# Fitting a minibinder to a strand edge and a hydrophobic helix

How does a small protein hold a surface that is part exposed backbone and part hydrocarbon? This site on the YbaB/EbfC DNA-binding family protein from Gordonia poses both problems: a strand edge needs hydrogen-bond partners, and the nonpolar helix beside it needs cover.

Target sequence: MTAHHGEAAPTVHADEPDHGPWKALHQSAHARSRSGALAVTTTYQGLPLSVRIEPSTLDKDPAVLAGEILRLCKQSAMSAGIRLREDLLASGMARDLVEQMHLPTPDDLARAEYQDDADADAPASWLRRG

Starting minibinder, 72 residues: SAKEIPKSIIPALIELLEERFENNPNIRIVPLEEYGEFPENKALEILFEVKQTKDGKLIIELVKVESVEKSQ

A model of the two together, with the target as the first chain:
């Protein structure tokens, strides 16, 4: 039996739990649109914690804008998974074991960001009220 | 009216979140019943809490919507 995340990681802060190589699971993650007009903070799973929308984008079709926000939540989760992958490998966990977790890679995130750019011309939208 | 466009984003986002998790009985979205009017020239900030029930289900609750100063 091997030790799990019981490896002795350095203490980062006296008033903060030390999660060692698993700290990404306990941190929020972030993503922003290319223009910076949309920003999200999520759990490591991509569940929303906060969404910021600059006024220049509020006149977009609400369905399109909501879809963009959800795609940013996915990208945020990918960034957290990339952090976790790097932390586990840096801690000495066997590469084969880390690969079995199917964590995102930087190439996965880059592809997601490219697809977002390619979908910039969203289909016709619905106004919910008005 | 232009005043109602920012309010339309909130129900649209809730709808997409509900759709995303519609096949996951362990996740539930709880919308906020009322929120005020928002100036068109300020940024909108939408705040959620993620809570876990004792039986392991996740509740994603919209807890506040507020106007904040825009970037720059």

The binder's second strand pairs with that edge, its Leu44, Ile46 and Phe48 making backbone hydrogen bonds to target Ile53, Val51 and Leu49. Its first helix lies across target Pro62, Leu65, Ala66, Ile69 and Leu70.

All structures and outcomes here are computed rather than measured, each effect reflecting how a model rates the predicted interface. Every step makes one or two swaps in the template, the best design so far.

## Step 1: L16K

What happens when Leu16 in the binder's helix becomes lysine?

Prediction: L16K is expected to enhance affinity, and the variant becomes the template. Both side chains rest on target Ala66 and Leu70, so the contacts do not explain the gain. Lysine may keep the packing through its hydrocarbon stem while offering a charged tip to water.

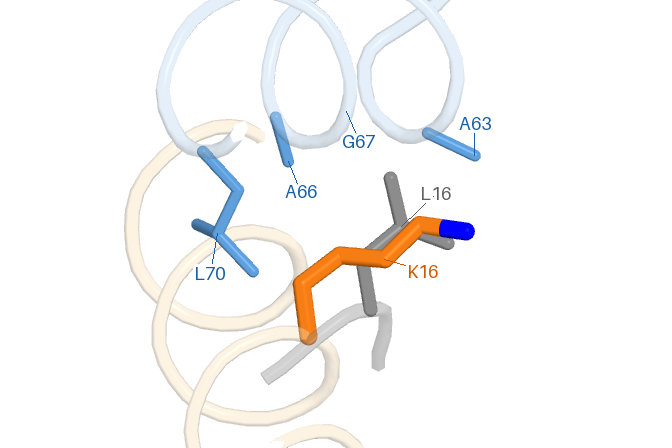
L16K, with the old side chain gray, the new one orange, and target Ala63, Ala66, Gly67 and Leu70 blue. Here and below, any dashes link polar atoms that lie close in one sampled model; some don't hold up in repeat predictions, and the text doesn't count them.

## Step 2: A12P

How does the same helix respond to proline in place of Ala12?

Prediction: A12P is predicted to bind worse and is dropped. Either residue touches target Pro62, but binder Leu13 loses target Ala66. Proline lacks the amide hydrogen used in helical bonding, so it may distort this turn.

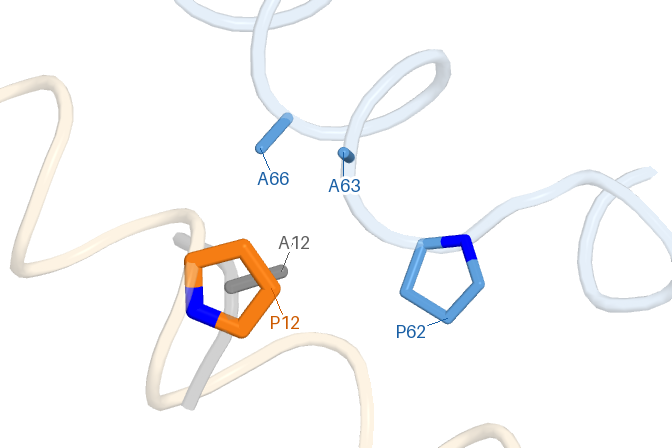
A12P beside target Pro62, Ala63 and Ala66.

## Step 3: I60M

What if Ile60, on the binder's third strand, becomes methionine?

Prediction: I60M comes out behind, so the template stays. Methionine meets target Leu47 and Pro48 as isoleucine does, while binder Leu13 slips off target Ala66. A flexible chain may support this region less well than a compact, branched one.

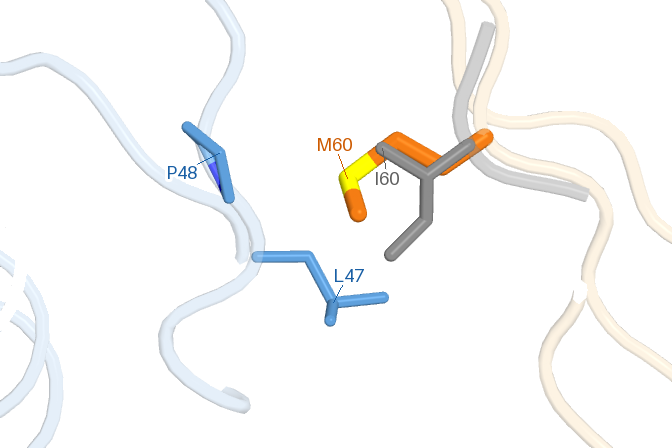
I60M with target Leu47 and Pro48.

## Step 4: R20I + Q52F

What comes of isoleucine at binder helix position 20 together with phenylalanine at strand position 52?

Prediction: R20I + Q52F is predicted to strengthen binding, and both swaps enter the template. Where Arg20 touches target Leu70, Ile20 covers Ala66 as well, a good chemical match for these nonpolar residues. Position 52 has no lasting target contact before or after.

The binder also resettles. Its Leu13 gains target Leu65, and its Lys16 gains target Pro62 and Ala63. Binder Ser8 and Ile9 leave target Pro62, and Ile9 also leaves target Leu65. Ile20 is the more direct candidate, but neither swap is tested alone.

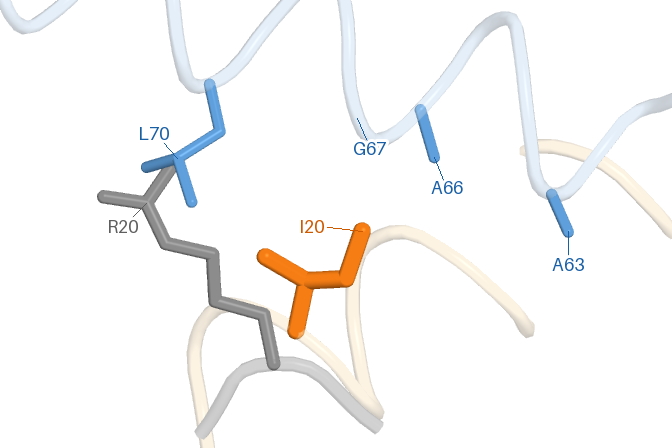
R20I near target Ala63, Ala66, Gly67 and Leu70, with the old binder laid onto the new pose.

## Step 5: F48H

Can histidine take the place of Phe48 on the binder's pairing strand?

Prediction: With F48H, predicted affinity is far lower, and phenylalanine stays. Phe48 lies against target Pro48, Leu49 and Val51, with a backbone hydrogen bond to Leu49. The variant cannot be placed reliably, so its contacts are unknown. A smaller, polar ring probably suits this hydrophobic patch poorly.

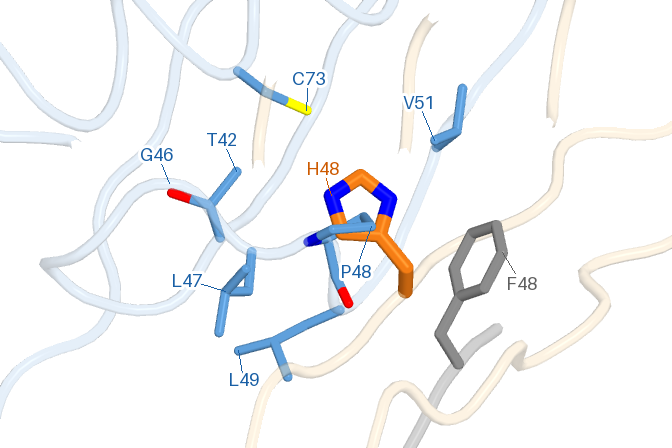
F48H laid onto the earlier design's pose, among target residues including Leu47, Pro48, Leu49, Val51 and Cys73.

## Step 6: I9L + A43I

Suppose binder Ile9 in the helix becomes leucine and Ala43 in the strand becomes isoleucine. What follows?

Prediction: I9L + A43I is expected to reduce affinity sharply and is set aside. Ile9 only grazes target Leu58, whereas Leu9 reaches target Pro62 and Leu65. Position 43 moves from target Glu54 to Arg52 and Ile53.

The binder shifts, and among its new contacts is a salt bridge from its Lys3 to target Asp59. Yet its Leu13 loses target Leu65, and its Lys16 loses target Pro62 and Ala63. New contacts need not make up for the arrangement they displace.

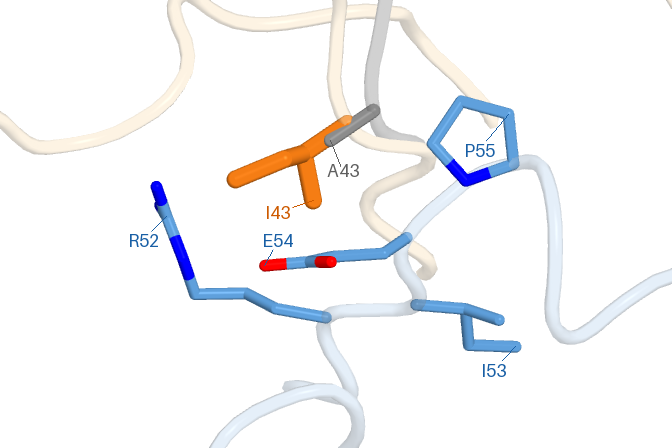
A43I beside target Arg52, Ile53, Glu54 and Pro55.

## Step 7: F21M

What does methionine do in place of Phe21 on the binder's helix?

Prediction: F21M is predicted to bind much worse, leaving the template unchanged. The ring spans target Pro48 and Leu70, linking a loop to the helix, while methionine finds no stable partner. Binder Leu17 trades target Ile69 for Leu70, and binder Lys16 and Ile20 lose target Pro62 and Ala66, respectively. The broad ring may help seat the whole helix.

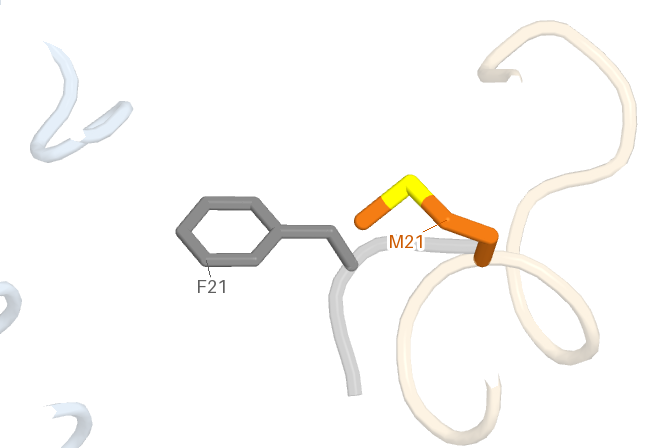
F21M, with the old binder laid onto the new pose and no target residue near enough to draw.

## Step 8: I20M + V68L

How does the binder fare with methionine at helix position 20 and leucine at third-strand position 68?

Prediction: I20M + V68L is predicted to weaken binding, and neither swap is kept. Met20 holds target Leu70 but gives up Ala66, while position 68 just brushes target Arg52 either way. Binder Ile5, Ser8 and Ile9 gain contacts as binder Leu13 and Lys16 lose those acquired in step 4. This suggests that position 20 influences how the helix sits, though the pairing leaves the cause open.

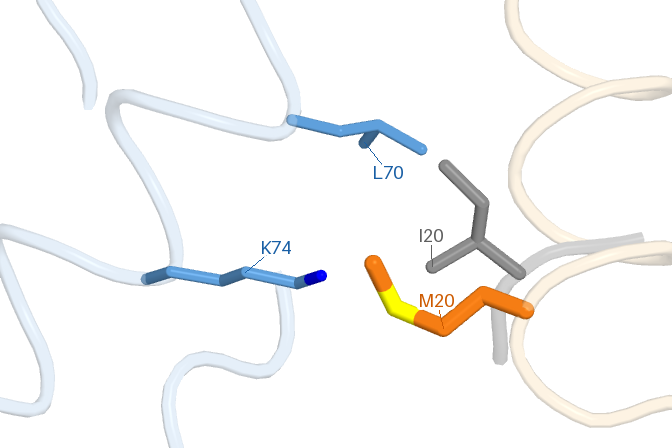
I20M near target Leu70 and Lys74, with the old binder laid onto the new pose.

## Step 9: L13Y + E40A

What about tyrosine for binder helix residue Leu13, along with alanine for loop residue Glu40?

Prediction: L13Y + E40A comes out behind and is dropped. Leucine covers target Leu65, Ala66 and Ile69. Tyrosine instead meets target Leu58, Pro62 and Leu65, and hydrogen-bonds to the backbone of that Leu58. Position 40 stays at the fringe of target Pro55. The new bond may not repay the lost packing, although removing Glu40 could also matter.

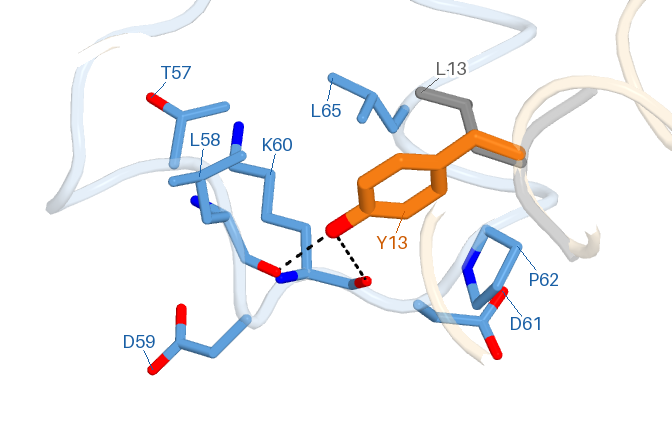
L13Y among target residues including Leu58, Asp59, Pro62 and Leu65.

## Step 10: E40Q

Does it matter if binder Glu40 becomes glutamine, similar in size but neutral?

Prediction: Predicted affinity is lower with E40Q, so glutamate stays. Both residues only skim target Pro55, and the contacts offer no explanation. A longer-range effect of the charge is possible, and would also fit step 9.

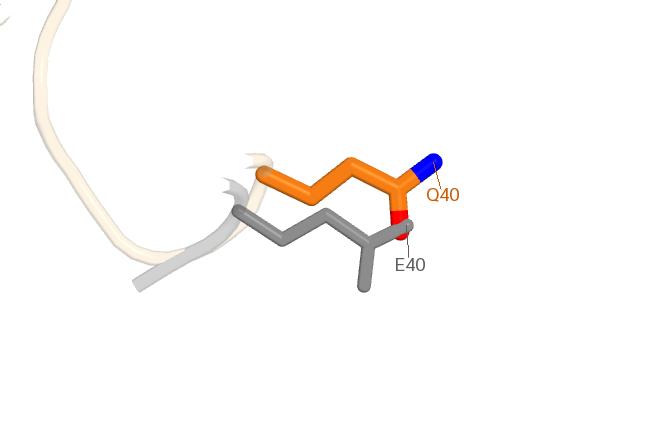
E40Q, with no target residue close enough to draw.

## Step 11: K16L

What happens if binder position 16 returns to leucine in the present template?

Prediction: K16L is expected to reduce affinity greatly, and lysine is retained. Lys16 now lies on target Pro62 and Ala63, whereas leucine touches Ala66. Binder Ile9 and Leu44 gain contacts, but binder Leu13 loses target Leu65, and binder Leu17 loses target Ala66 and Ile69. As in step 1, lysine is favored, here perhaps because it helps keep its neighbors aligned.

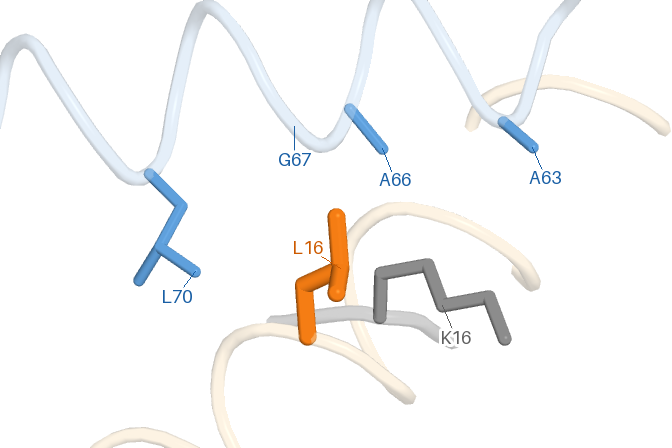
K16L near target Ala63, Ala66, Gly67 and Leu70, with the old binder laid onto the new pose.

## Step 12: A43T + L58V

How do the binder's strands take threonine for Ala43 and valine for Leu58?

Prediction: A43T + L58V leaves predicted affinity about the same, and the template stands. Position 43 still touches target Glu54, and position 58 still touches target Leu47. Binder Glu45 and Phe52 pick up target Arg52 and Leu47, respectively, while binder Ser71 loses its hydrogen bonds to target Glu54. These changes may cancel.

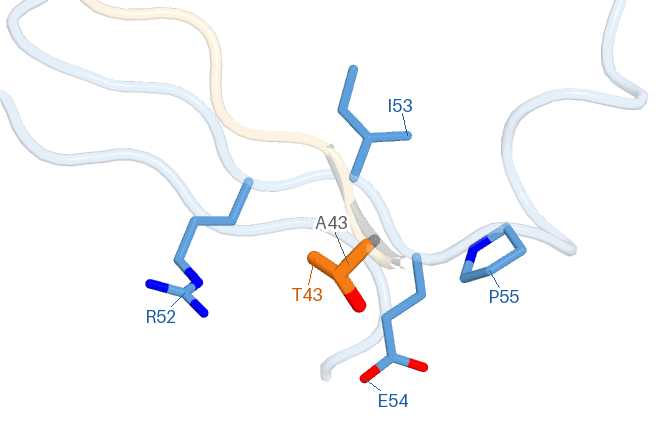
A43T with target Arg52, Ile53, Glu54 and Pro55.

## Step 13: L13P + K42E

What results from proline at binder helix position 13 and a charge reversal at loop position 42?

Prediction: L13P + K42E falls far behind and is discarded. In the template, Leu13 covers target Leu65, Ala66 and Ile69, while Lys42 hardly reaches target Pro55. The variant yields no dependable placement. Proline could both remove packing and disturb the helix, but its effect cannot be separated from the charge change.

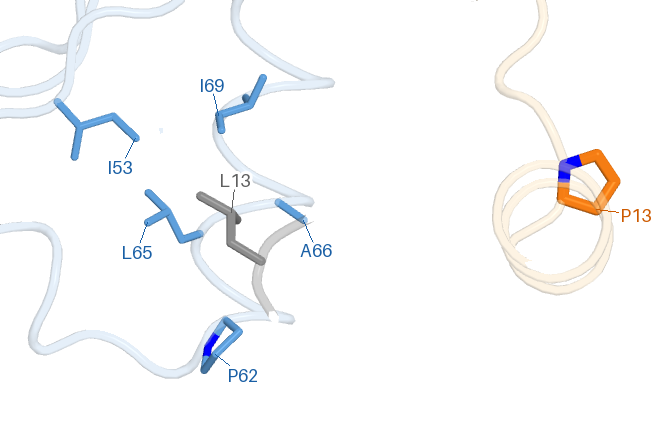
L13P laid onto the earlier design's pose, with target Ile53, Pro62, Leu65, Ala66 and Ile69.

## Step 14: F21Y + A43V

What if binder Phe21 gains a hydroxyl and Ala43 becomes valine?

Prediction: F21Y + A43V is predicted to bind far worse, so neither carries forward. The ring leaves target Pro48 and Leu70 for Leu47, and Val43 adds target Arg52 to Glu54. Helix contacts again move from binder Leu13 and Lys16 toward Ser8 and Ile9. A hydroxyl may be awkward between nonpolar residues, though valine could share the responsibility.

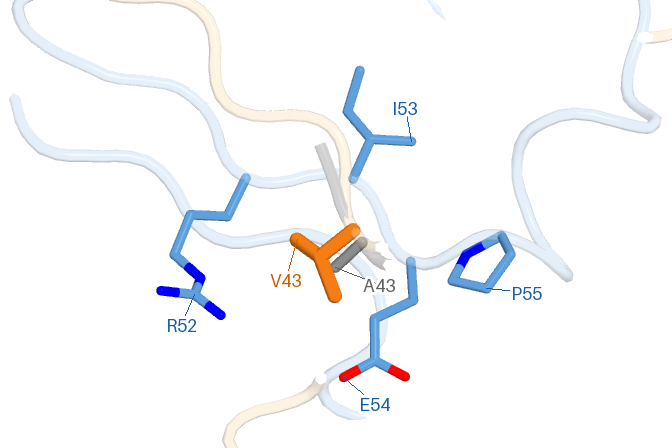
A43V beside target Arg52, Ile53, Glu54 and Pro55.

## Step 15: I60F

How does an aromatic ring fare at binder strand position 60?

Prediction: I60F is predicted to weaken binding severely, and isoleucine remains. Ile60 sits against target Pro48, but no trustworthy complex emerges with phenylalanine. Taken with step 3, this suggests limited room for a longer or bulkier side chain.

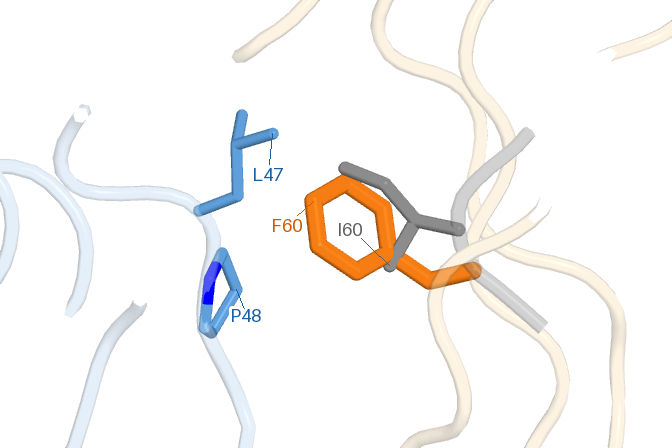
I60F laid onto the earlier design's pose, beside target Leu47 and Pro48.

## Step 16: L47K + I60V

What follows from lysine for binder Leu47, on the pairing strand, plus valine for Ile60?

Prediction: Predicted affinity is much lower for L47K + I60V, and the pair is dropped. Leucine rests on target Ser50, whereas lysine only grazes target Leu49 and Ser50. Val60 keeps target Pro48. Binder Ile9 gains target Leu58, but binder Phe48 loses target Val51. Either swap might loosen the packing around the paired strands.

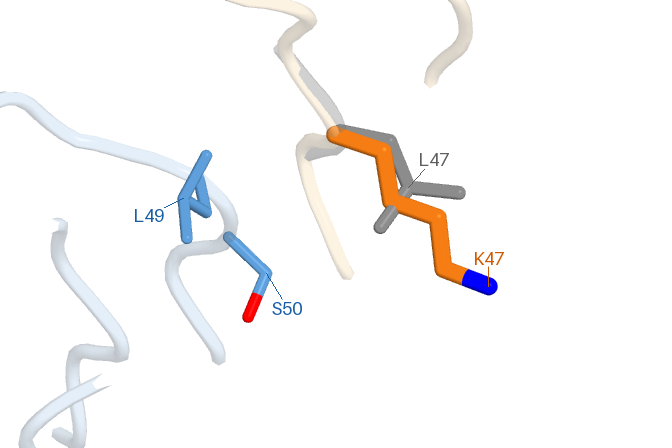
L47K with target Leu49 and Ser50.

## Step 17: I20M + L44M

What do methionines do at binder helix position 20 and strand position 44?

Prediction: I20M + L44M is expected to reduce affinity, so the template holds. Position 44 keeps its backbone bond to target Ile53, while its side chain moves from target Leu58 to Ile53. Met20 again keeps target Leu70 and loses Ala66, and contacts pass from binder Leu13 and Lys16 toward Ile9. The echo of step 8 points to Met20 without isolating it.

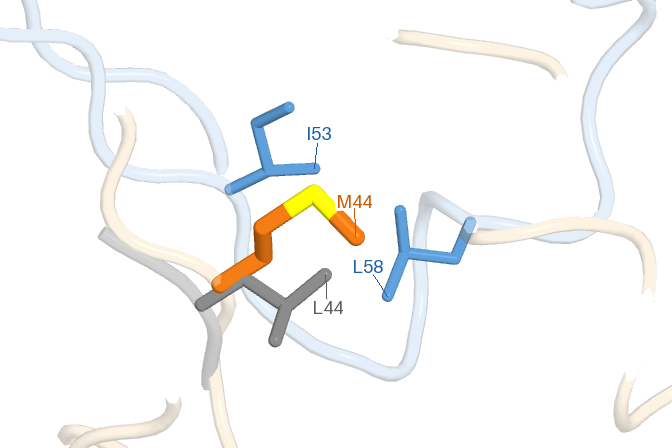
L44M beside target Ile53 and Leu58.

## The resulting design

The best design overall carries L16K + R20I + Q52F. It is predicted to bind better than the starting design, and its interface is modelled with confidence.

Final sequence: SAKEIPKSIIPALIEKLEEIFENNPNIRIVPLEEYGEFPENKALEILFEVKFTKDGKLIIELVKVESVEKSQ

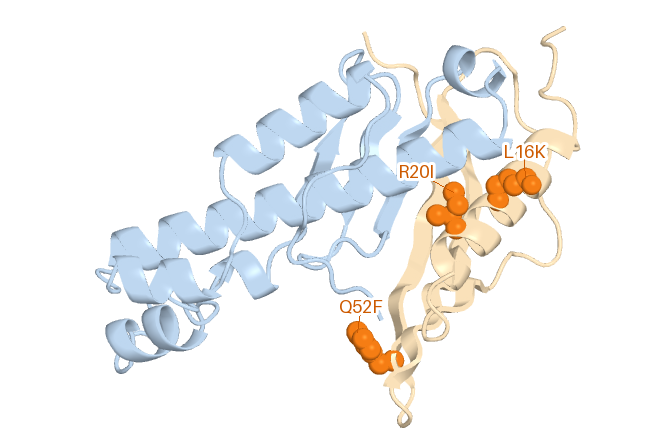
The final complex, with the target pale blue, the binder pale orange, and the side chains from L16K + R20I + Q52F as orange spheres.

## What does this target want from a binder?

The predictions favor a strand that pairs through binder positions 44, 46 and 48 with target Ile53, Val51 and Leu49. Around target Pro48, they favor phenylalanine at binder positions 21 and 48 and a compact isoleucine at 60, each supported by single swaps.

Against the target's helix, they favor aliphatic side chains at binder positions 13, 17 and 20, and lysine over leucine at 16. Support for Leu13 and Ile20 comes from paired swaps, and for Leu17 from contacts alone. Binder Glu40 is preferred to glutamine for reasons the contacts do not show, and the contribution of binder Phe52 is unresolved.

The predictions argue against proline in the binder's helix, a polar ring at 48, methionine at 21, and longer or bulkier residues at 60. They also disfavor gaining contacts near the binder's N terminus at the expense of those made by its Leu13 and Lys16.